Nanobody substitutions against 4-oxalocrotonate tautomerase

The target, 4-oxalocrotonate tautomerase from Pseudomonadota: MPFVRIHHPSGNDPLYPTALSKGVHRALVDVFGIPQDDYFQALTSHNAGTELIGPAEFMGITHSDDLVIIQITCAEGRTTEQKKALYEAIAENVSNDAGVPRDDVIINLVETKRENWSFGNGHAPFA

The starting nanobody, numbered sequentially along its chain: DVQLVESGGGLVQPGGSLRLSCAASESIFSLGGMAWYRQGPGEQRELVAVILTSGGTYYADSVKGRFTISRDNAKNMVYLLMSNLRPEDTAVYYCNRGGEDPWGQGTQVTVSS

Here is the predicted structure of the unmutated complex.
């Protein structure tokens, strides 16, 4: 059930957004154990530097115009170690599959209560 | 009727080695990555290692360089090779998918002189 927003630079190979999307999803399947069909994502292409902005350096990490921002909304209950494993798996997958430098992969995880989810028709299936 | 069966635990001296095995049902194993967790007395389960479907691995800092996770897809088996064991590695070890139900009974590892 995680919802993923991927903000990435424009001007890439036509298969680049698919590689990002699948790389993030595979990490969620492999690390968080989500079902393969729980695939909820929105991808947005941006002009780097003007619409997708990050600091050139942050906490000893250098960023480039290849910067990608990934926000994942998920249910509460995962441990810190599970989250760290997820961040590593995402960075590895998108680096290997889409060529994003690992230093350019920014991840924010947002935990929510299960009653905060509706998947259509105004239903709250987890409340 | 879904099965996760851990084995290979035991009593070992500090600096010793053990190899843990996990037999997973095909219905769990085929779904994706597999992991090892451990739970010490009075503690919550903590993630120890993950093996991704790609073959990539993650290790908690406390075990990095000492433990090796592997999988045998033909046998639906996951392994944890533990070396240079320390008293703080004493725990019940569980294999699992994603930190979710179901859980097996686990296998006890005790590191003591």
């Amino acid at each position: 059930m995680p919802f993923v927003r991927i903000h990435h630079p424009s001007g890439n190979d036509p298969l680049y957004p698919t590689a990002l999307s699948k790389g993030v999803h595979r990490a969620l399947v492999d690390v968080f154990g989500i079902p393969q069909d729980d695939y909820f994502q929105a991808l947005t292409s941006h002009n780097a530097g003007t619409e997708l902005i990050g600091p050139a350096e942050f906490m000893g990490i250098t960023h480039s115009d290849d910067l990608v921002i990934i926000q994942i909304t998920c249910a509460e209950g995962r441990t810190t170690e599970q989250k760290k494993a997820l961040y590593e798996a995402i960075a590895e997958n998108v680096s290997n599959d889409a060529g994003v430098p690992r230093d350019d992969v920014i991840i924010n995880l947002v935990e929510t209560k299960r009653e905060n989810w509706s998947f259509g028709n105004g239903h709250a299936p987890f409340a | 009727d879904v099965q996760l069966v851990e084995s290979g635990g035991g009593l070992v001296q500090p600096g010793g080695s053990l190899r843990l095995s996990c037999a997973a049902s095909e219905s769990i194993f085929s779904l994706g990555g597999m992991a090892w967790y451990r739970q010490g007395p009075g503690e919550q389960r903590e993630l120890v290692a993950v093996i991704l479907t790609s073959g990539g691995t993650y290790y908690a800092d406390s075990v990095k360089g000492r433990f090796t996770i592997s999988r045998d897809n033909a046998k639906n088996m996951v392994y944890l090779l533990m070396s240079n064991l320390r008293p703080e590695d004493t725990a019940v070890y569980y294999c699992n998918r994603g930190g979710e139900d179901p859980w097996g009974q686990g296998t006890q590892v005790t590191v003591s002189s």

Nothing here has been tested at the bench; every structure and every effect on binding is a computed prediction.

1. Q: With the starting nanobody as the current lead, is changing its Leu52 to Lys and Gly98 to Ser predicted to improve binding, or to be a liability? A: It's a severe liability, and no reliable complex is predicted. Leu52, in CDR2, rests against the target's Asp30 and Ala89, while the backbone of Gly98, in CDR3, hydrogen-bonds to the target's Gln82. Lysine may put a charge where a nonpolar group fits better, and serine may crowd a close backbone approach, but this candidate cannot separate the two.

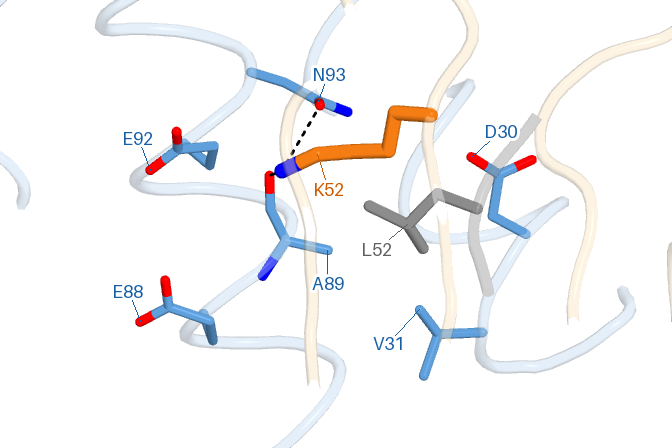
Leu52 to Lys near the target's Asp30, Val31 and Ala89, with the old side chain gray, the new one orange and target residues blue. In every panel, a dashed line is a polar contact in that particular model; only those that persist from model to model count as bonds in the text.

2. Q: If Leu31 to His and Val50 to Tyr were made, would you expect a stronger or weaker binder? A: Weaker, by prediction, and docked differently. In the current lead, Leu31 of CDR1 grazes the target's Val29 and Gln36, and Val50 of CDR2 grazes its Asp30, Val31 and Ala85. In the candidate, His31 lies loosely by the target's Ser10, while Tyr50 packs against the target's Tyr16 and Ala98 and hydrogen-bonds to the latter's backbone. The ring may be too large for the original site, though the histidine could also contribute.

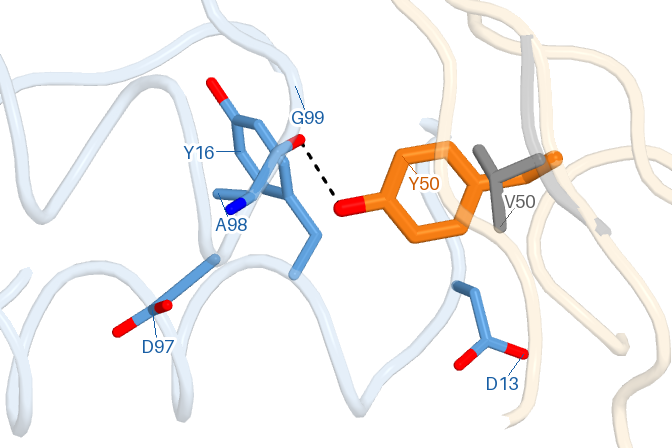
Val50 to Tyr near the target's Tyr16 and Ala98, with the old binder laid onto the new pose.

3. Q: What do Leu52 to Gln and Thr53 to Val do to predicted binding? A: They weaken it greatly, leaving no trustworthy pose. Thr53, in CDR2, hydrogen-bonds to the target's Asp30 through both backbone and side chain. Valine has nearly the same shape but no hydroxyl, and glutamine makes the neighboring Leu52 contact polar. Either could explain the loss.

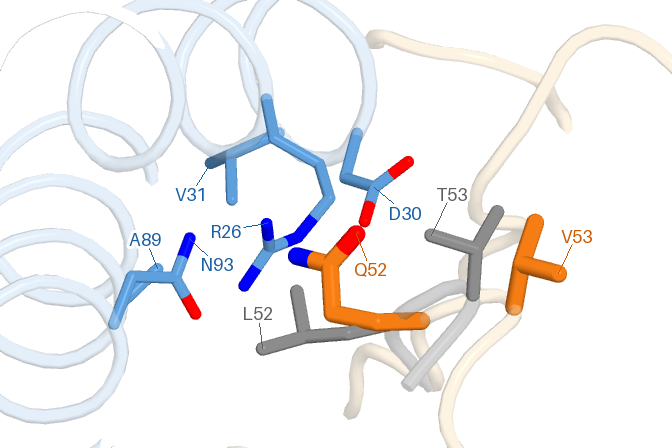
Leu52 to Gln and Thr53 to Val near the target's Asp30 and Ala89, laid onto the earlier pose.

4. Q: Is Thr53 to Ser predicted to improve binding, or to be a liability? A: Neither; it's about neutral, and the current lead stays. Serine keeps the backbone and side-chain hydrogen bonds to the target's Asp30 and gives up only the packing against it. This suggests that threonine's hydroxyl, a good partner for a carboxylate, matters more than its methyl group.

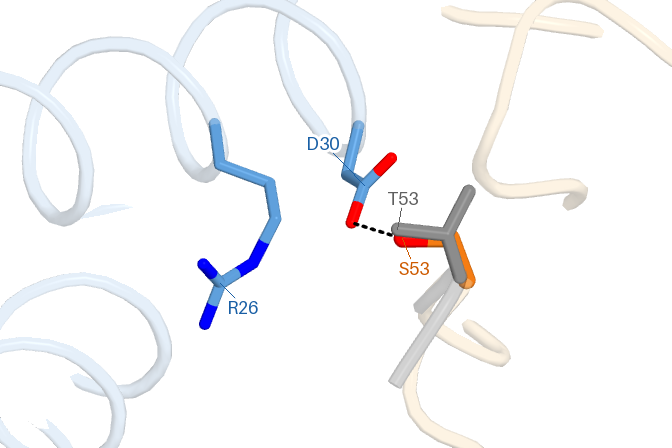
Thr53 to Ser beside the target's Arg26 and Asp30.

5. Q: If Gly98 to Ile were made, would you expect a stronger or weaker binder? A: Much weaker in the prediction, which no longer places the nanobody with confidence. As the only substitution, it shows that position 98 is sensitive. Glycine's lack of a side chain probably lets CDR3 come close enough, or bend far enough, to make its backbone hydrogen bond with the target's Gln82.

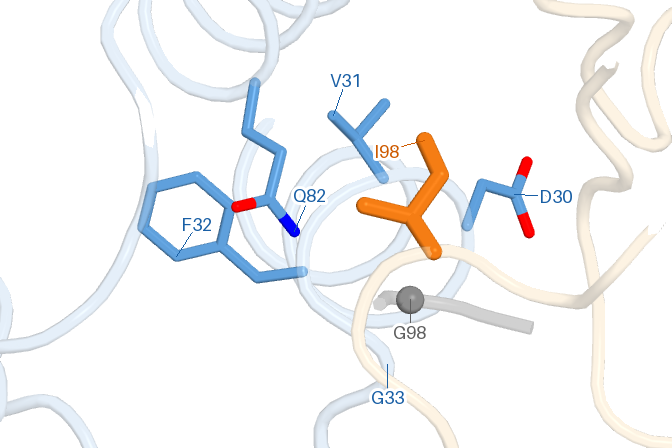
Gly98 to Ile near the target's Val31, Phe32 and Gln82.

6. Q: What do Gly56 to Tyr and Tyr58 to Ser do to predicted binding? A: They strengthen it, and this candidate becomes the current lead. Both sit in CDR2, facing a target helix. Gly56 only brushed the target's Glu92, whereas Tyr56 packs against Glu88 and Glu92 and hydrogen-bonds to Glu88. Ser58 gives up the old tyrosine's hydrogen bond to the target's Glu81 and its packing on Lys84, Ala85 and Glu88, keeping just a light touch on the last two. The binder's Arg97 also loses its hydrogen bond to the target's Val29 backbone. The new ring's contacts plausibly outweigh these losses, although the substitutions are only seen together here.

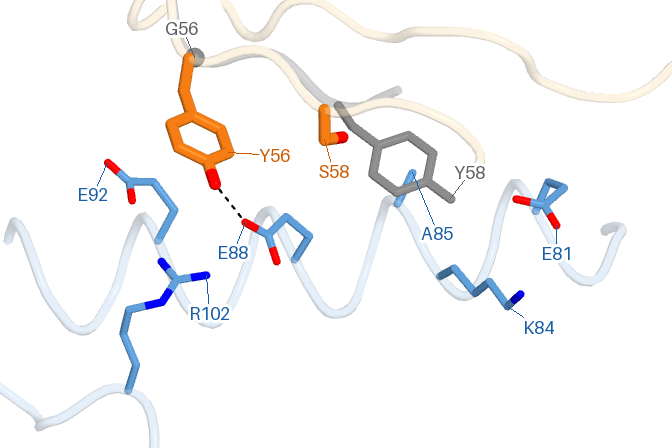
Gly56 to Tyr and Tyr58 to Ser along the target's Glu81, Lys84, Ala85, Glu88 and Glu92.

7. Q: Is the pairing of Leu52 to Arg with Tyr56 to Gly predicted to improve binding, or to be a liability? A: It's a major liability, with no dependable pose. Glycine removes the ring that lay on the target's Glu88 and Glu92, and arginine brings a long, charged side chain to where leucine met the target's Asp30 and Ala89. Either change might be enough.

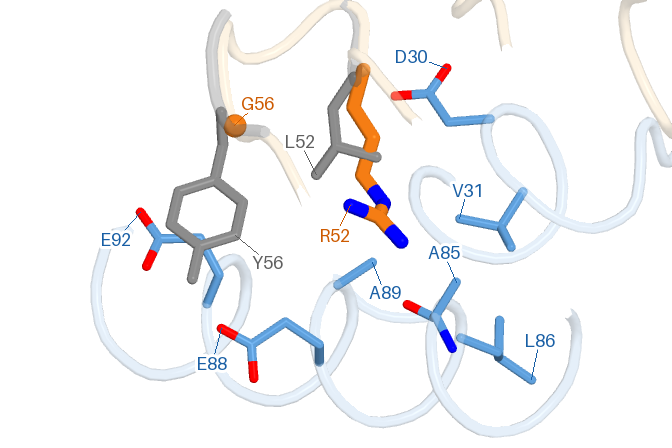
Leu52 to Arg and Tyr56 to Gly near the target's Asp30, Ala89, Glu88 and Glu92, laid onto the earlier pose.

8. Q: If Val50 to Gly were made, would you expect a stronger or weaker binder? A: Far weaker, as modelled, with no settled docking. Val50 makes only glancing contact with the target's Asp30, Val31 and Ala85, so its contacts alone don't explain so large a drop. It may fill space between the proteins or steady the strand leading into CDR2. Together with the tyrosine in candidate 2, this hints that a modest nonpolar side chain fits best.

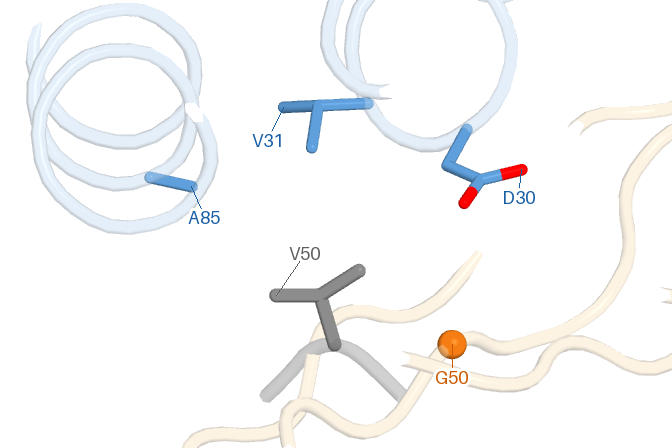
Val50 to Gly beside the target's Asp30, Val31 and Ala85.

9. Q: What do Tyr56 to Gly and Gly99 to Leu do to predicted binding? A: They weaken it sharply, and no convincing complex forms. The tyrosine's hold on the target's Glu88 and Glu92 is removed, while Gly99 in CDR3, which just skims the target's Gln82, gains a bulky side chain. Crowding there is possible, but cannot be told apart from the loss of the ring.

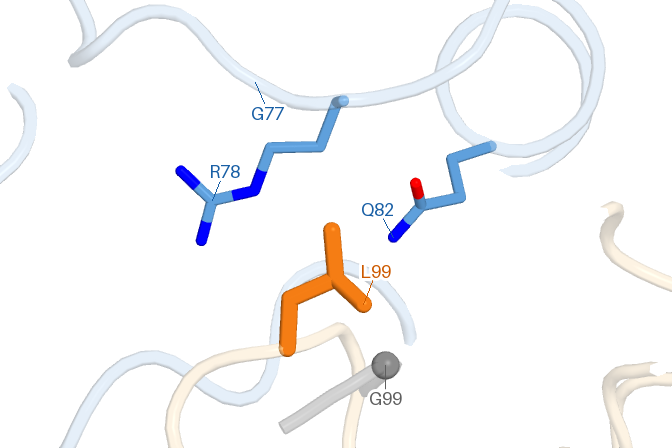
Gly99 to Leu near the target's Gly77, Arg78 and Gln82.

10. Q: Is the pairing of Thr53 to Lys with Glu100 to Gln predicted to improve binding, or to be a liability? A: It's a serious liability, leaving the pose uncertain. Lysine could in principle pair with the target's Asp30, but is probably too long to reproduce threonine's close hydrogen bonding. Glutamine removes the charge that lets Glu100, in CDR3, form a salt bridge with the target's Arg78. How the loss divides between them is unknown.

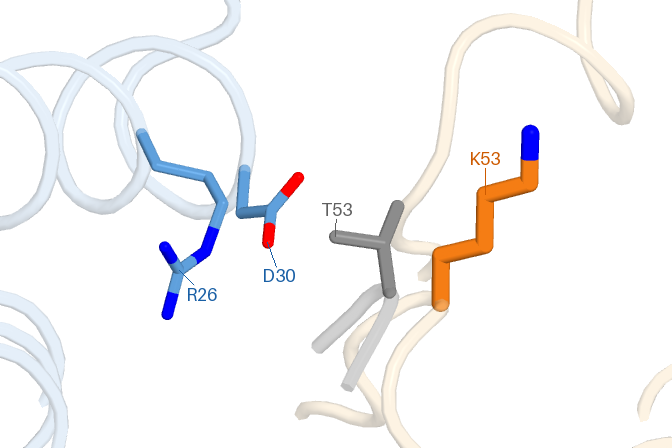
Thr53 to Lys near the target's Arg26 and Asp30, laid onto the earlier pose.

11. Q: If Leu31 to Phe and Gly98 to Asn were made, would you expect a stronger or weaker binder? A: Much weaker, according to a prediction that yields no reliable pose. Leu31 has little contact with the target to lose, whereas Gly98 supplies the backbone hydrogen bond to the target's Gln82. Candidate 5 makes position 98 the likelier cause, without clearing the phenylalanine.

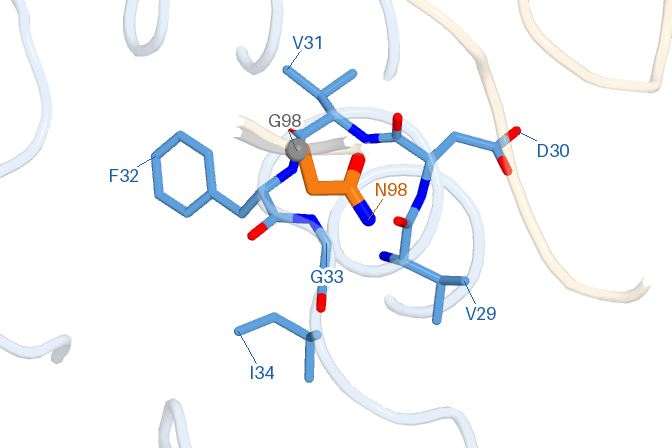
Gly98 to Asn near the target's Val31, Phe32 and Gly33, laid onto the earlier pose.

12. Q: What do Thr53 to Ile and Gly98 to Glu do to predicted binding? A: They weaken it drastically, and the nanobody finds no clear placement. Isoleucine has no hydroxyl to offer the target's Asp30, and glutamate adds bulk and charge where the glycine backbone meets the target's Gln82. Both are plausible causes, and neither is isolated.

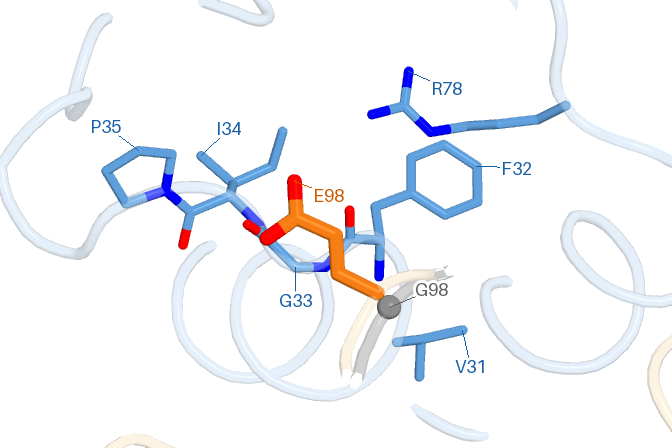
Gly98 to Glu near the target's Phe32, Gly33 and Arg78, laid onto the earlier pose.

13. Q: Is Tyr56 to Gly on its own predicted to improve binding, or to be a liability? A: It's a large liability, and no credible pose remains. With serine at 58, removing Tyr56 leaves neither position with a ring to lay along the target's helix at Glu88 and Glu92. This supports Tyr56 as the source of the gain in candidate 6. It also means that candidates 7 and 9 say little about their other substitutions.

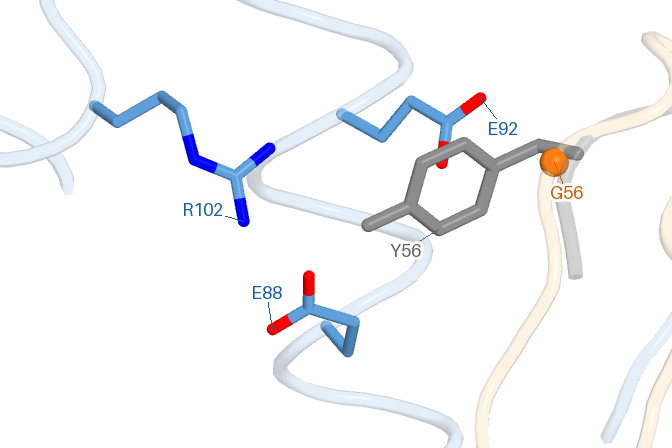
Tyr56 to Gly beside the target's Glu88 and Glu92.

14. Q: If Ser58 to Tyr were made, would you expect a stronger or weaker binder? A: Stronger, by prediction, and this candidate becomes the current lead. Where serine only brushed the target's Ala85 and Glu88, the restored tyrosine packs against Lys84, Ala85 and Glu88 and hydrogen-bonds to Glu81. The binder's Arg97 also picks up a hydrogen bond to the target's Ile34 backbone, as seen in the starting design. Tyrosine probably suits this helix because its ring covers the alanine and the nonpolar stems of charged side chains, while its hydroxyl reaches a carboxylate.

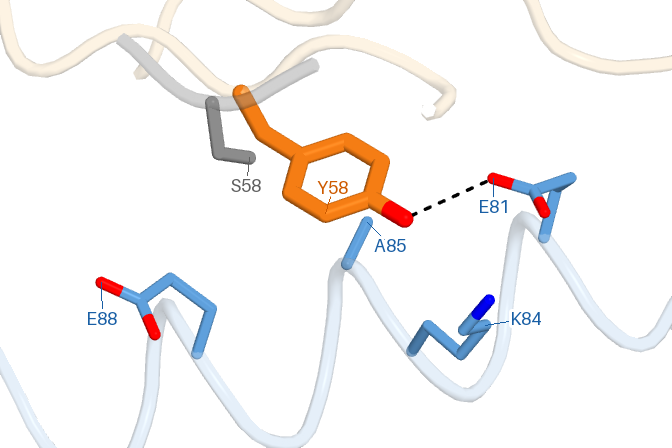
Ser58 to Tyr beside the target's Glu81, Lys84, Ala85 and Glu88.

15. Q: What does Leu52 to Arg do to predicted binding? A: It weakens it greatly, with no firm pose even though Tyr56 and Tyr58 are both present. The target's nearby Asp30 might seem to invite a positive charge, but leucine also lies against the target's Ala89. A compact nonpolar group appears to suit this spot, which fits the results with lysine and glutamine in candidates 1 and 3.

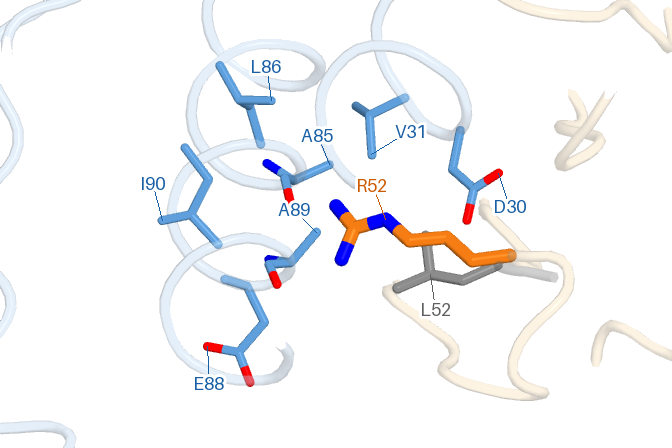
Leu52 to Arg near the target's Asp30, Val31 and Ala89, laid onto the earlier pose.

16. Q: Is Gly33 to Asp in the nanobody predicted to improve binding, or to be a liability? A: It's a heavy liability, and the docking becomes unreliable. This CDR1 glycine hydrogen-bonds through its backbone to the target's Asp30. Aspartate adds a side chain at that close approach and sets one negative charge near another, so crowding, repulsion or both are likely.

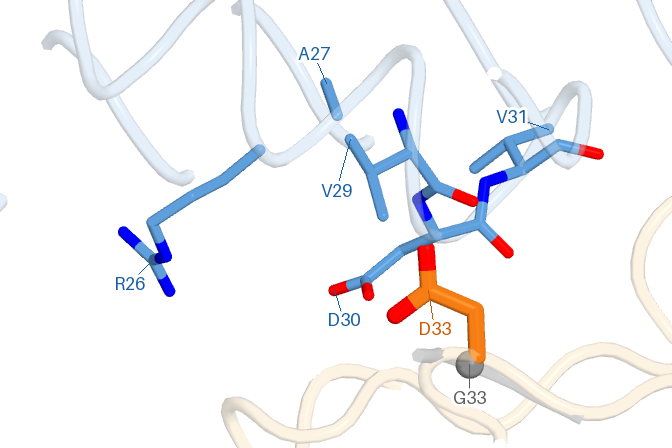
The binder's Gly33 to Asp near the target's Val29, Asp30 and Val31, laid onto the earlier pose.

17. Q: If Leu31 to Thr and Gly98 to Ser were made, would you expect a stronger or weaker binder? A: Far weaker in the model, with no well-defined complex. Leu31 only grazes the target's Val29, so suspicion falls mainly on the glycine that bonds to the target's Gln82. Even serine may be too much there, though it has only been tried alongside another substitution.

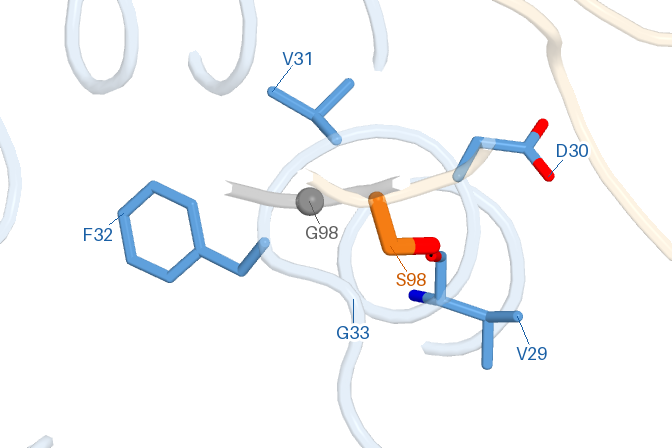
Gly98 to Ser near the target's Val31, Phe32 and Gly33.

18. Q: What do Leu31 to Tyr and Arg97 to Thr do to predicted binding? A: They weaken it greatly. Arg97, in CDR3, hydrogen-bonds to the backbone of the target's Gly33 and Ile34 and packs against that glycine, while Thr97 makes no lasting contact. Tyr31 goes well beyond leucine's light touch on the target's Val29, taking over those same loop contacts and adding a backbone hydrogen bond to the target's Gln36. The contacts therefore don't readily explain the drop. Arginine may anchor CDR3 in a way that a CDR1 tyrosine cannot replace, but neither substitution is tested alone.

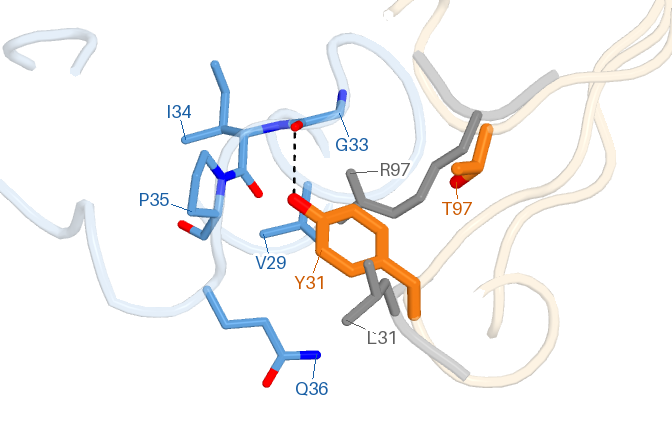
Leu31 to Tyr and Arg97 to Thr near the target's Val29, Gly33, Ile34 and Gln36.

The best design overall is candidate 14: DVQLVESGGGLVQPGGSLRLSCAASESIFSLGGMAWYRQGPGEQRELVAVILTSGYTYYADSVKGRFTISRDNAKNMVYLLMSNLRPEDTAVYYCNRGGEDPWGQGTQVTVSS

It differs from the start only by Gly56 to Tyr, since position 58 has returned to tyrosine. It is predicted to bind far better than the starting nanobody, with a confidently modelled interface.

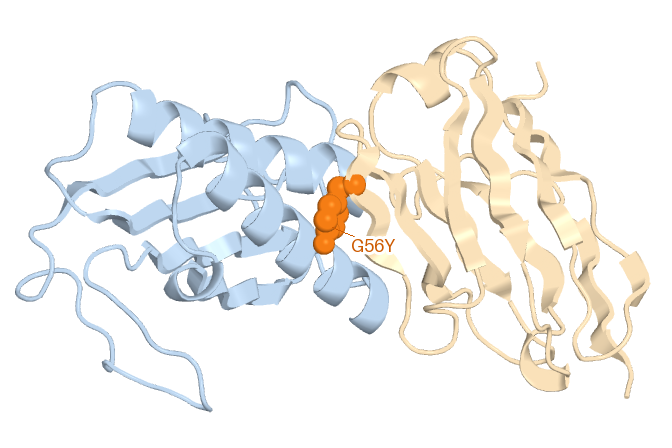
The whole final complex, with the target pale blue, the binder pale orange and the side chain that differs from the start as orange spheres.

The predictions favor a binder with tyrosines at both 56 and 58, laying rings along the target's helix from Glu81 to Glu92 and offering hydroxyls to Glu88 and Glu81. Around the target's Asp30, they favor glycine at binder position 33, a small hydroxyl-bearing residue at 53 (threonine or serine), and moderate nonpolar side chains at 50 and 52. In CDR3 they favor glycine at 98 for the backbone bond to the target's Gln82. With less direct evidence, they also favor Arg97 against the target's Gly33 and Ile34, and Glu100 opposite its Arg78.

The framework contributes too, though it is never varied: Tyr37 meets the target's Gln82, Leu47 its Glu81 and Gln82, and Ala60 its Glu81, while Asp61 forms a salt bridge with its Lys84. The predictions argue against adding side chains at binder positions 33 and 98, placing a long charged residue at 52, stripping Val50 to glycine, or leaving both 56 and 58 without a ring.